User: What chemical problem does this site on the VRR-NUC domain-containing protein pose for a nanobody?

Model: Aromatic and aliphatic side chains lie beside polar groups and exposed backbone, so a binder must cover greasy surface without stranding hydrogen-bonding partners. All structures and binding outcomes here are computed from modeled complexes rather than measured.

User: Here are the sequences, numbered sequentially rather than by an antibody scheme.

Target: MTKRVSIPTENQEQRALVKWLSLHPTLKDFFYKNNNEGKRTEAQTWNLKLMGLRPGVSDLFIPYPSKSGKYAGLWLEVKRAMNYPPSAKKSDSWVLQEIWIERMKTVGFDGHFCYGWIDGKEIIERYLLS

Starting nanobody: QVQLQESGGGLVQAGGSLRLSCTYSGQTSNIIIMGWFRQAPGKERETVATIHVKGGITQYADAVKGRFTISRDNAKDTVYLEMNSLKPEDTAVYYCASLTRSSSGIFNLNWGQGTQVTVSS

Folding the sequences together gives this model.
């Protein structure tokens, strides 16, 4: 009987990627994890709106420039390592996350969704060489 | 919050030089990146140069590399853009911006009001 391996949650993938970043000789001092865990209160949501902040801020931000200097930093939205149905990509949160990344691209950042922490690691490695 | 004020724009002939200044105030310990951006009429805003507060790492758009220099004076809470060998295509409104992260983990992108740079031939 083979064991079933459950697909890691977004939080588990985020933690794995943060652990890898924390051991990175350069990036250990140049990343931020956004605190997207748990429910936001109505007051927290209202405060974000009043500050002109945009829901959908990516889970991770790496404020370290790409090698060529084309990008000032990288935004990563971390998803589970799975195929998502089209309906998932229509959710308010998914759409807002896409909007955040596209807005950041207009002001000199790169941005991607990654599907699992290994995908995230590979994106970061390619980003640093870009 | 961080407040940004640009100055130093103006009219200059091609080949000339200008130095833009951006003073920042407020919760300045939250700043991660300072940058200069520009927007020409009918064009999208584009990155010119950025400076990372930690380590002083700089980056430049290809169009300005070798001609423009971003720098930061911590004693004056000021970021500069030294612009040399100016070309008519450098004509734009130049904006200072900061990316901040609050102690509660909230990211914010703050913009100055802009300063006009006009390069005549």
């Amino acid at each position: 009987m083979t064991k079933r391996v459950s697909i890691p949650t977004e939080n588990q993938e985020q933690r794995a990627l943060v652990k890898w970043l924390s051991l990175h000789p350069t990036l250990k001092d140049f990343f931020y994890k956004n605190n997207n865990e748990g429910k936001r209160t109505e007051a927290q949501t209202w405060n974000l709106k009043l500050m002109g902040l945009r829901p959908g801020v990516s889970d991770l931000f790496i404020p370290y420039p790409s090698k060529s200097g084309k990008y000032a930093g990288l935004w990563l939205e971390v998803k589970r390592a799975m195929n998502y149905p089209p309906s998932a990509k229509k959710s308010d949160s998914w759409v807002l996350q896409e909007i955040w990344i596209e807005r950041m691209k207009t002001v000199g950042f790169d941005g991607h969704f990654c599907y699992g922490w290994i995908d995230g690691k590979e994106i970061i490695e390619r980003y640093l060489l870009s | 919050q961080v407040q940004l004020q640009e100055s130093g724009g103006g009219l200059v002939q091609a080949g000339g030089s200008l130095r833009l200044s951006c003073t920042y105030s407020g919760q300045t310990s939250n700043i991660i990146i300072m940058g200069w951006f520009r927007q020409a009429p009918g064009k999208e805003r584009e990155t010119v140069a950025t400076i990372h507060v930690k380590g002083g790492i700089t980056q430049y758009a290809d169009a300005v590399k070798g001609r423009f220099t971003i720098s930061r004076d911590n004693a004056k809470d000021t970021v500069y853009l030294e612009m040399n060998s100016l070309k008519p295509e450098d004509t734009a409104v130049y904006y200072c911006a900061s990316l901040t992260r609050s102690s509660s983990g909230i990211f914010n992108l703050n913009w100055g009001q802009g300063t006009q740079v006009t390069v005549s031939s």

The first step mutates the nanobody with I33V, K54G, I57V and I106L. What happens?

Model: The set is predicted to be harmful. Originally, I33 in CDR1 touches target P63 and F109, K54 and I57 in CDR2 reach target D29 and P65, and I106 in CDR3 meets target L53. Trimming three side chains may cost contact, but the variant has no reliable pose to check.

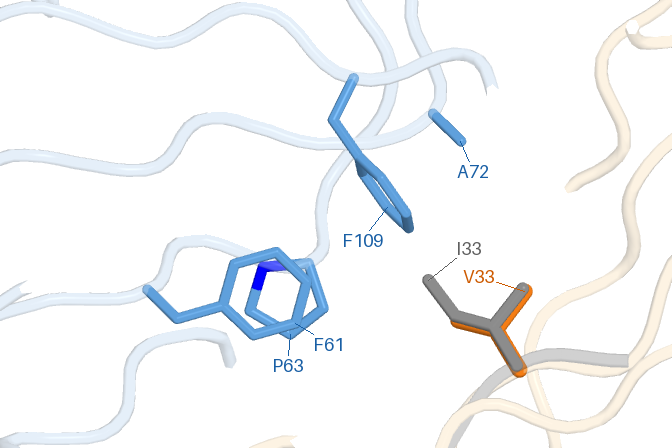
I33V is overlaid on the starting pose near target P63 and F109, with the old side chain gray, the new orange and the target blue. Here and below, any dashes link polar atoms that lie close in one sampled model; the text follows the consensus of the predictions, so the two can differ.

User: What about R101M and F107Y in CDR3?

Model: Together they are expected to reduce affinity. R101 hydrogen-bonds to the backbone of target K33, which methionine's side chain cannot do. F107 sits against target Y32, V57, F61 and W75. With the new pose uncertain, neither mutation can be singled out.

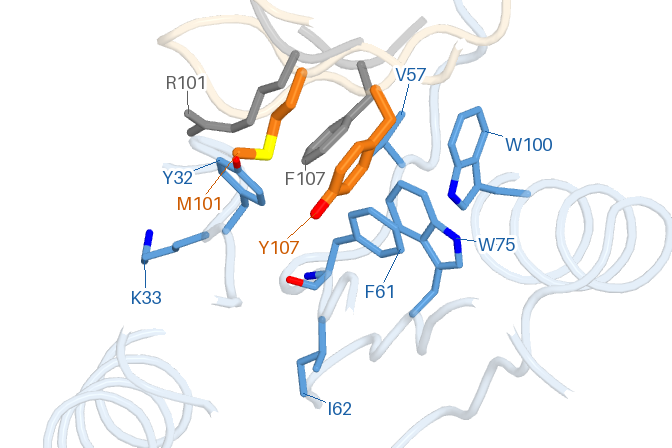
F107Y and R101M are overlaid on the starting pose near target Y32, K33 and F61.

User: And H52Q with I57V?

Model: A predicted loss. In CDR2, H52 hydrogen-bonds to the backbone of target P63 and A72 and, like I57, rests on target P65. Flexible glutamine may replace that ring poorly, though no dependable pose shows it.

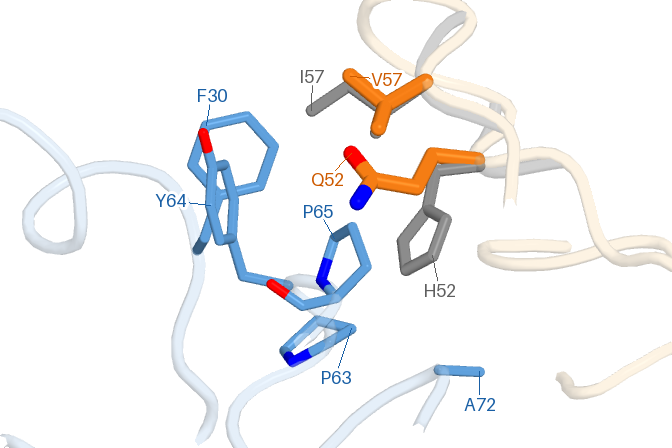
H52Q and I57V are overlaid on the starting pose near target P63, P65 and A72.

User: How do I33F, L99W, I106Y and N108L fare?

Model: They are predicted to be harmful. L99 in CDR3 already lies against target F61, W75 and F109, and I33 shares the last of these. Larger rings could crowd that patch, but the variant's placement is unresolved.

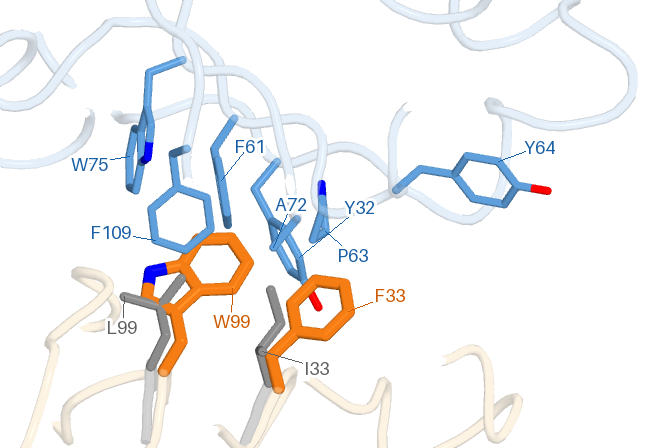
L99W and I33F are overlaid on the starting pose near target F61, W75 and F109.

User: What do I33L, T50N, S103N and L109F do?

Model: They are expected to enhance affinity, and this design becomes the current lead. In CDR3, L109 touches only target V107, whereas its phenylalanine replacement also reaches target M104 and F109. L33 keeps target F109 but loses P63, N50 stays on target A72, and N103 has no steady partner. Wider hydrophobic coverage is a plausible cause, though it is not isolated.

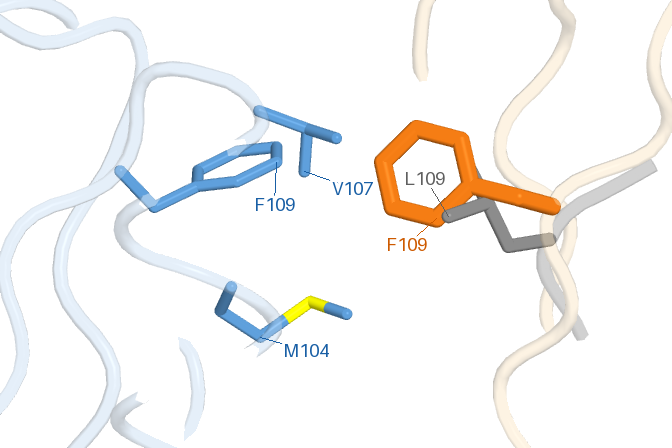
L109F is shown with target M104, V107 and F109.

User: From there, N50S, I57M, Q59F and G105D?

Model: A large predicted loss, with no trustworthy pose. In the current lead, Q59 in CDR2 hydrogen-bonds to the backbone of target G69 and K70, and I57 touches target Y64 and P65. Phenylalanine cannot supply those bonds, which may contribute.

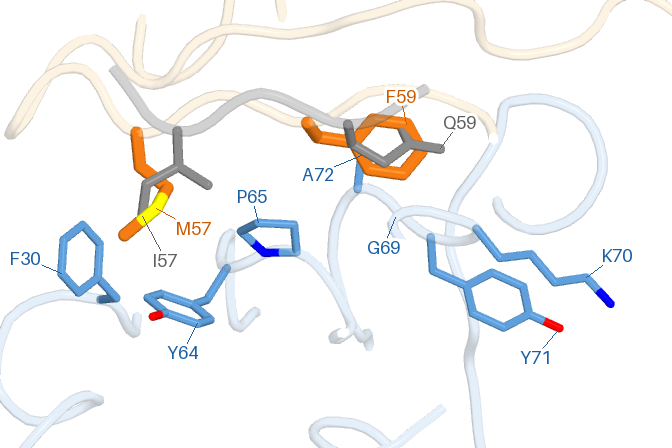
Q59F and I57M are shown with target Y64, P65, G69 and K70.

User: How about S102F with F107Y?

Model: The pair is predicted to be very helpful and carries forward in the current lead. Y107 keeps the contacts with target V57, F61, W75 and W100, leaves target Y32, and hydrogen-bonds to target N34. R101 also gains a bond to that asparagine. Position 102 has no steady contact before or after, so tyrosine's hydroxyl is the likelier cause, although F102 could influence the loop's shape. The earlier loss with F107Y may therefore reflect R101M or the different background.

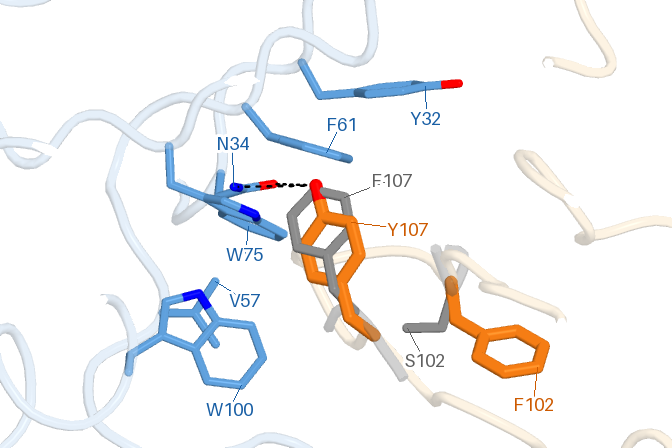
F107Y and S102F are shown with target N34, V57, F61, W75 and W100.

User: What follows from L33V, H52M, S104M and Y107F?

Model: Affinity is expected to fall sharply. The side chains at 52 and 107 lose the groups that bond to the target's backbone and its N34, while S104 in CDR3 only grazes the target to begin with. Without a credible pose, the cause stays uncertain.

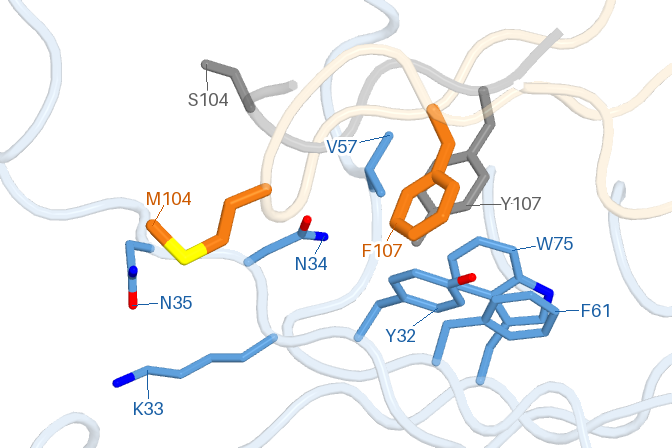
Y107F and S104M are shown with target N34, N35 and F61.

User: And L99V with Y107L?

Model: They are predicted to be very harmful. Both original residues touch target F61, so shrinking them may leave its ring poorly covered, and leucine has no hydroxyl for target N34. The new contacts cannot be established.

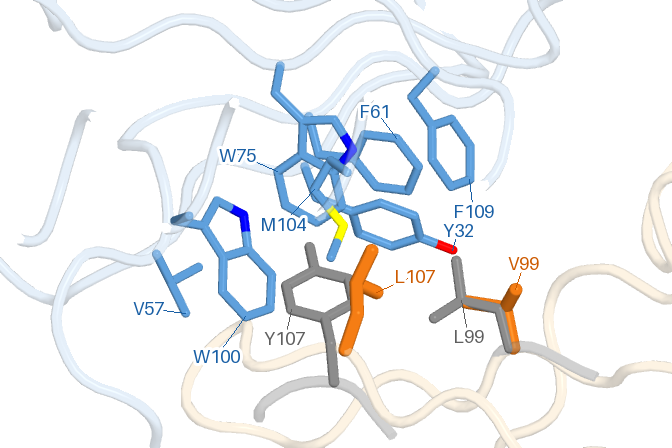
Y107L and L99V are overlaid on the current lead's pose near target V57, F61 and W75.

User: What about N50F and S104Y?

Model: A steep predicted loss. In the current lead, N50 only brushes target A72, and S104 skims target N35, R40 and L48. Rings may not fit there, but these faint contacts and an unsettled pose explain little.

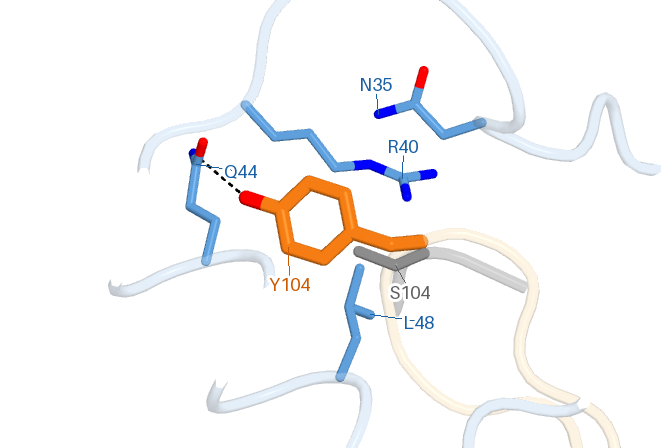
S104Y is shown with target N35, R40 and L48.

User: Suppose N50T and Y107F restore those two starting residues?

Model: That is expected to reduce affinity greatly. F107 still touches target V57, F61 and W75 but loses W100 and the hydrogen bond to N34. T50 makes only glancing contact, while nearby H52 loses both bonds to the target's backbone. This supports a role for the hydroxyl, though N50T may share responsibility.

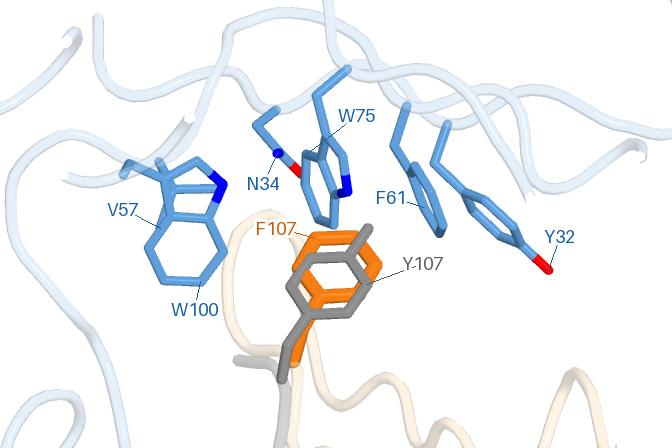
Y107F is shown with target N34, F61, W75 and W100.

User: How do I32F, I106Y, Y107L and F109M compare?

Model: They are predicted to be very harmful. I32 in CDR1 lies on target Y32 and F61, and I106 on target M51, G52 and L53. Adding rings there while removing them at 107 and 109 probably spoils the fit, though no clear pose emerges.

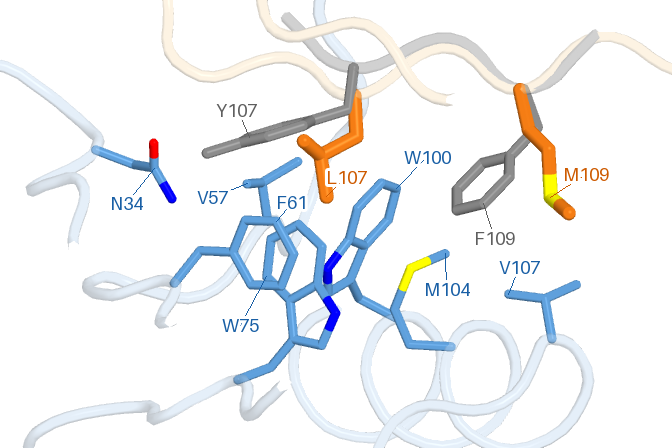
Y107L and F109M are overlaid on the current lead's pose near target N34, W100 and M104.

User: And K54R with F109I?

Model: A large predicted loss. Arginine keeps the charge, yet loses lysine's bond to the backbone of target D29 and hardly reaches D29 or F30. I109 merely grazes target V107, giving up target M104 and F109. R101's bond to target N34 also disappears. Shape seems to matter beyond charge or greasiness, though the two mutations cannot be separated.

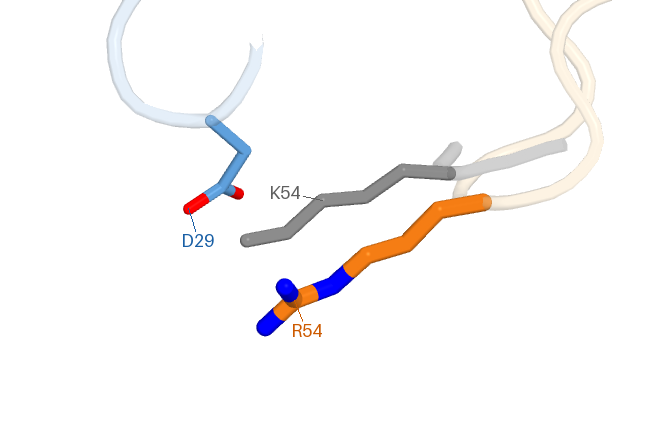
K54R is shown beside target D29, with the earlier binder overlaid on the new pose.

User: What do K54F and R101Q give?

Model: Affinity is expected to drop substantially. Phenylalanine cannot donate K54's bond to target D29, and glutamine may be too short to reproduce R101's contacts with target Y32 and N34. Both are inferences, as the pose is unreliable.

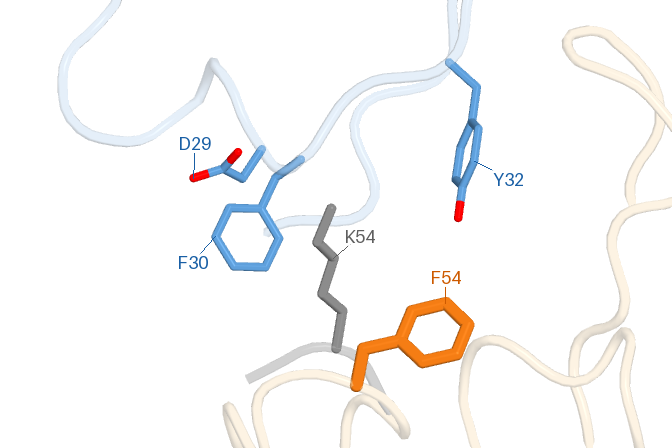
K54F is overlaid on the current lead's pose near target D29, F30 and Y32.

User: What about I32A and I106T?

Model: This pair is predicted to be very harmful. Alanine offers less surface to target Y32 and F61, and threonine brings a polar group toward target M51 and L53. Lost hydrophobic contact is plausible, with no firm pose to confirm it.

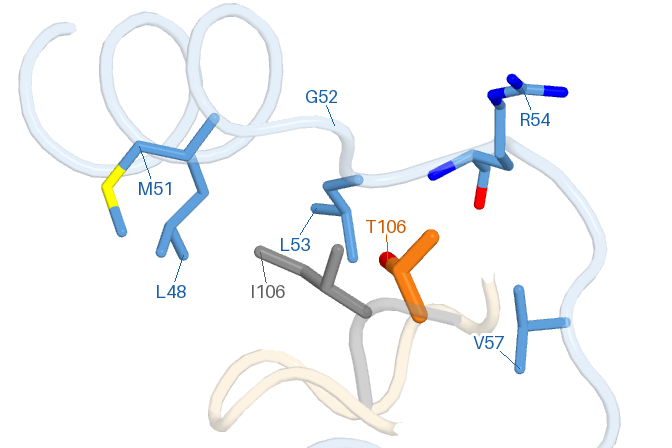
I106T is overlaid on the current lead's pose near target M51, G52 and L53.

User: And H52I, R101F, I106L and Y107V?

Model: A heavy predicted loss. F101 spreads across target Y32, K33, N34, F61 and W75, and L106 keeps isoleucine's partners. However, V107 retains only target V57 and W100, and the hydrogen bonds from 52, 101 and 107 all vanish. The added ring apparently cannot compensate.

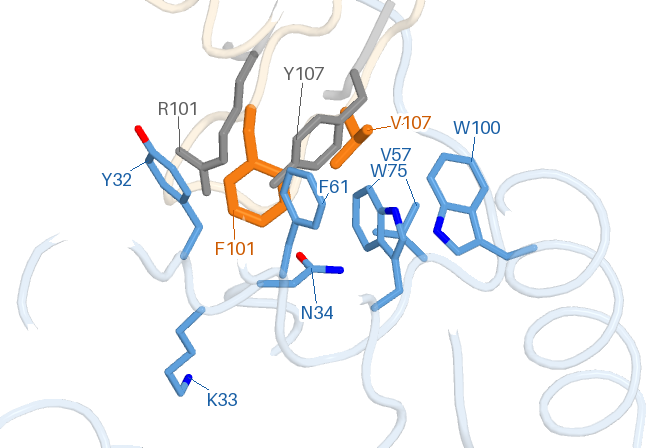
Y107V and R101F are shown with target N34, F61, W75 and W100.

User: How do I32V, L33V, Q59V and Y107L fare?

Model: They are expected to reduce affinity markedly. All four side chains shrink, and those at 59 and 107 can no longer bond to target G69 and N34. Any of these could matter, since the pose is undetermined.

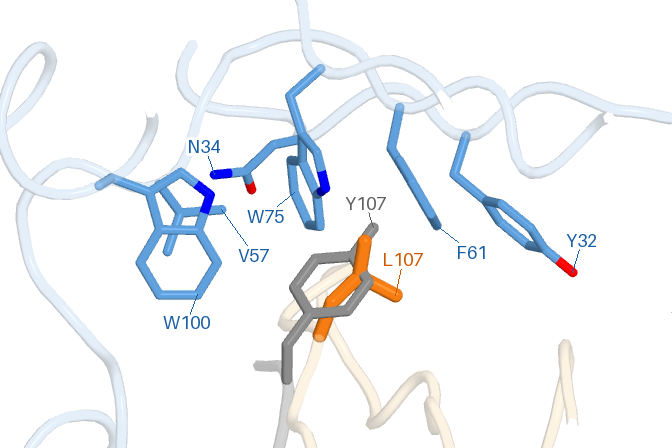
Y107L is shown with target N34, V57, F61 and W75.

User: Which design is best overall, and what does this target want?

Model: The best carries I33L, T50N, S102F, S103N, F107Y and L109F. It has a confidently modeled interface and a large predicted gain over the start.

Final nanobody: QVQLQESGGGLVQAGGSLRLSCTYSGQTSNIILMGWFRQAPGKERETVANIHVKGGITQYADAVKGRFTISRDNAKDTVYLEMNSLKPEDTAVYYCASLTRFNSGIYNFNWGQGTQVTVSS

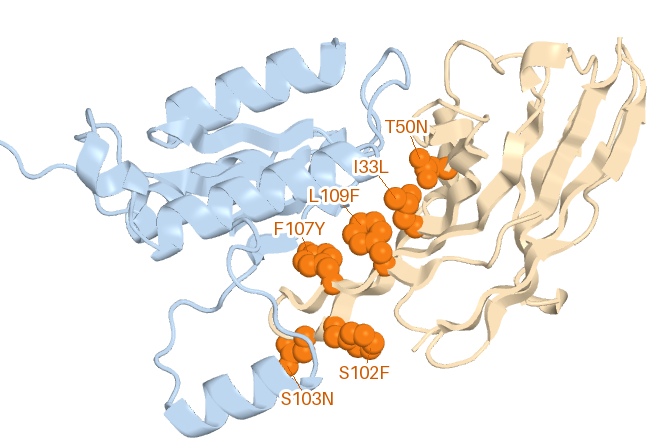
The final complex shows the target in pale blue, the binder in pale orange and the changed side chains as orange spheres.

The predictions favor two aromatic anchors in CDR3: tyrosine at 107, covering target V57, F61, W75 and W100 while bonding to N34, and phenylalanine at 109 against target M104, V107 and F109. Around them, they favor medium aliphatic side chains at binder positions 32, 33, 57, 99 and 106, with framework F37 and W111 on target V107.

They also favor keeping the polar contacts: binder H52, K54 and Q59 to the target's backbone, and R101 to target N34. Because the mutations come in groups, individual preferences remain inferences. The predictions argue against shrinking the anchors, trimming the aliphatic positions or swapping them for rings, and trading hydrogen bonds for hydrophobic bulk.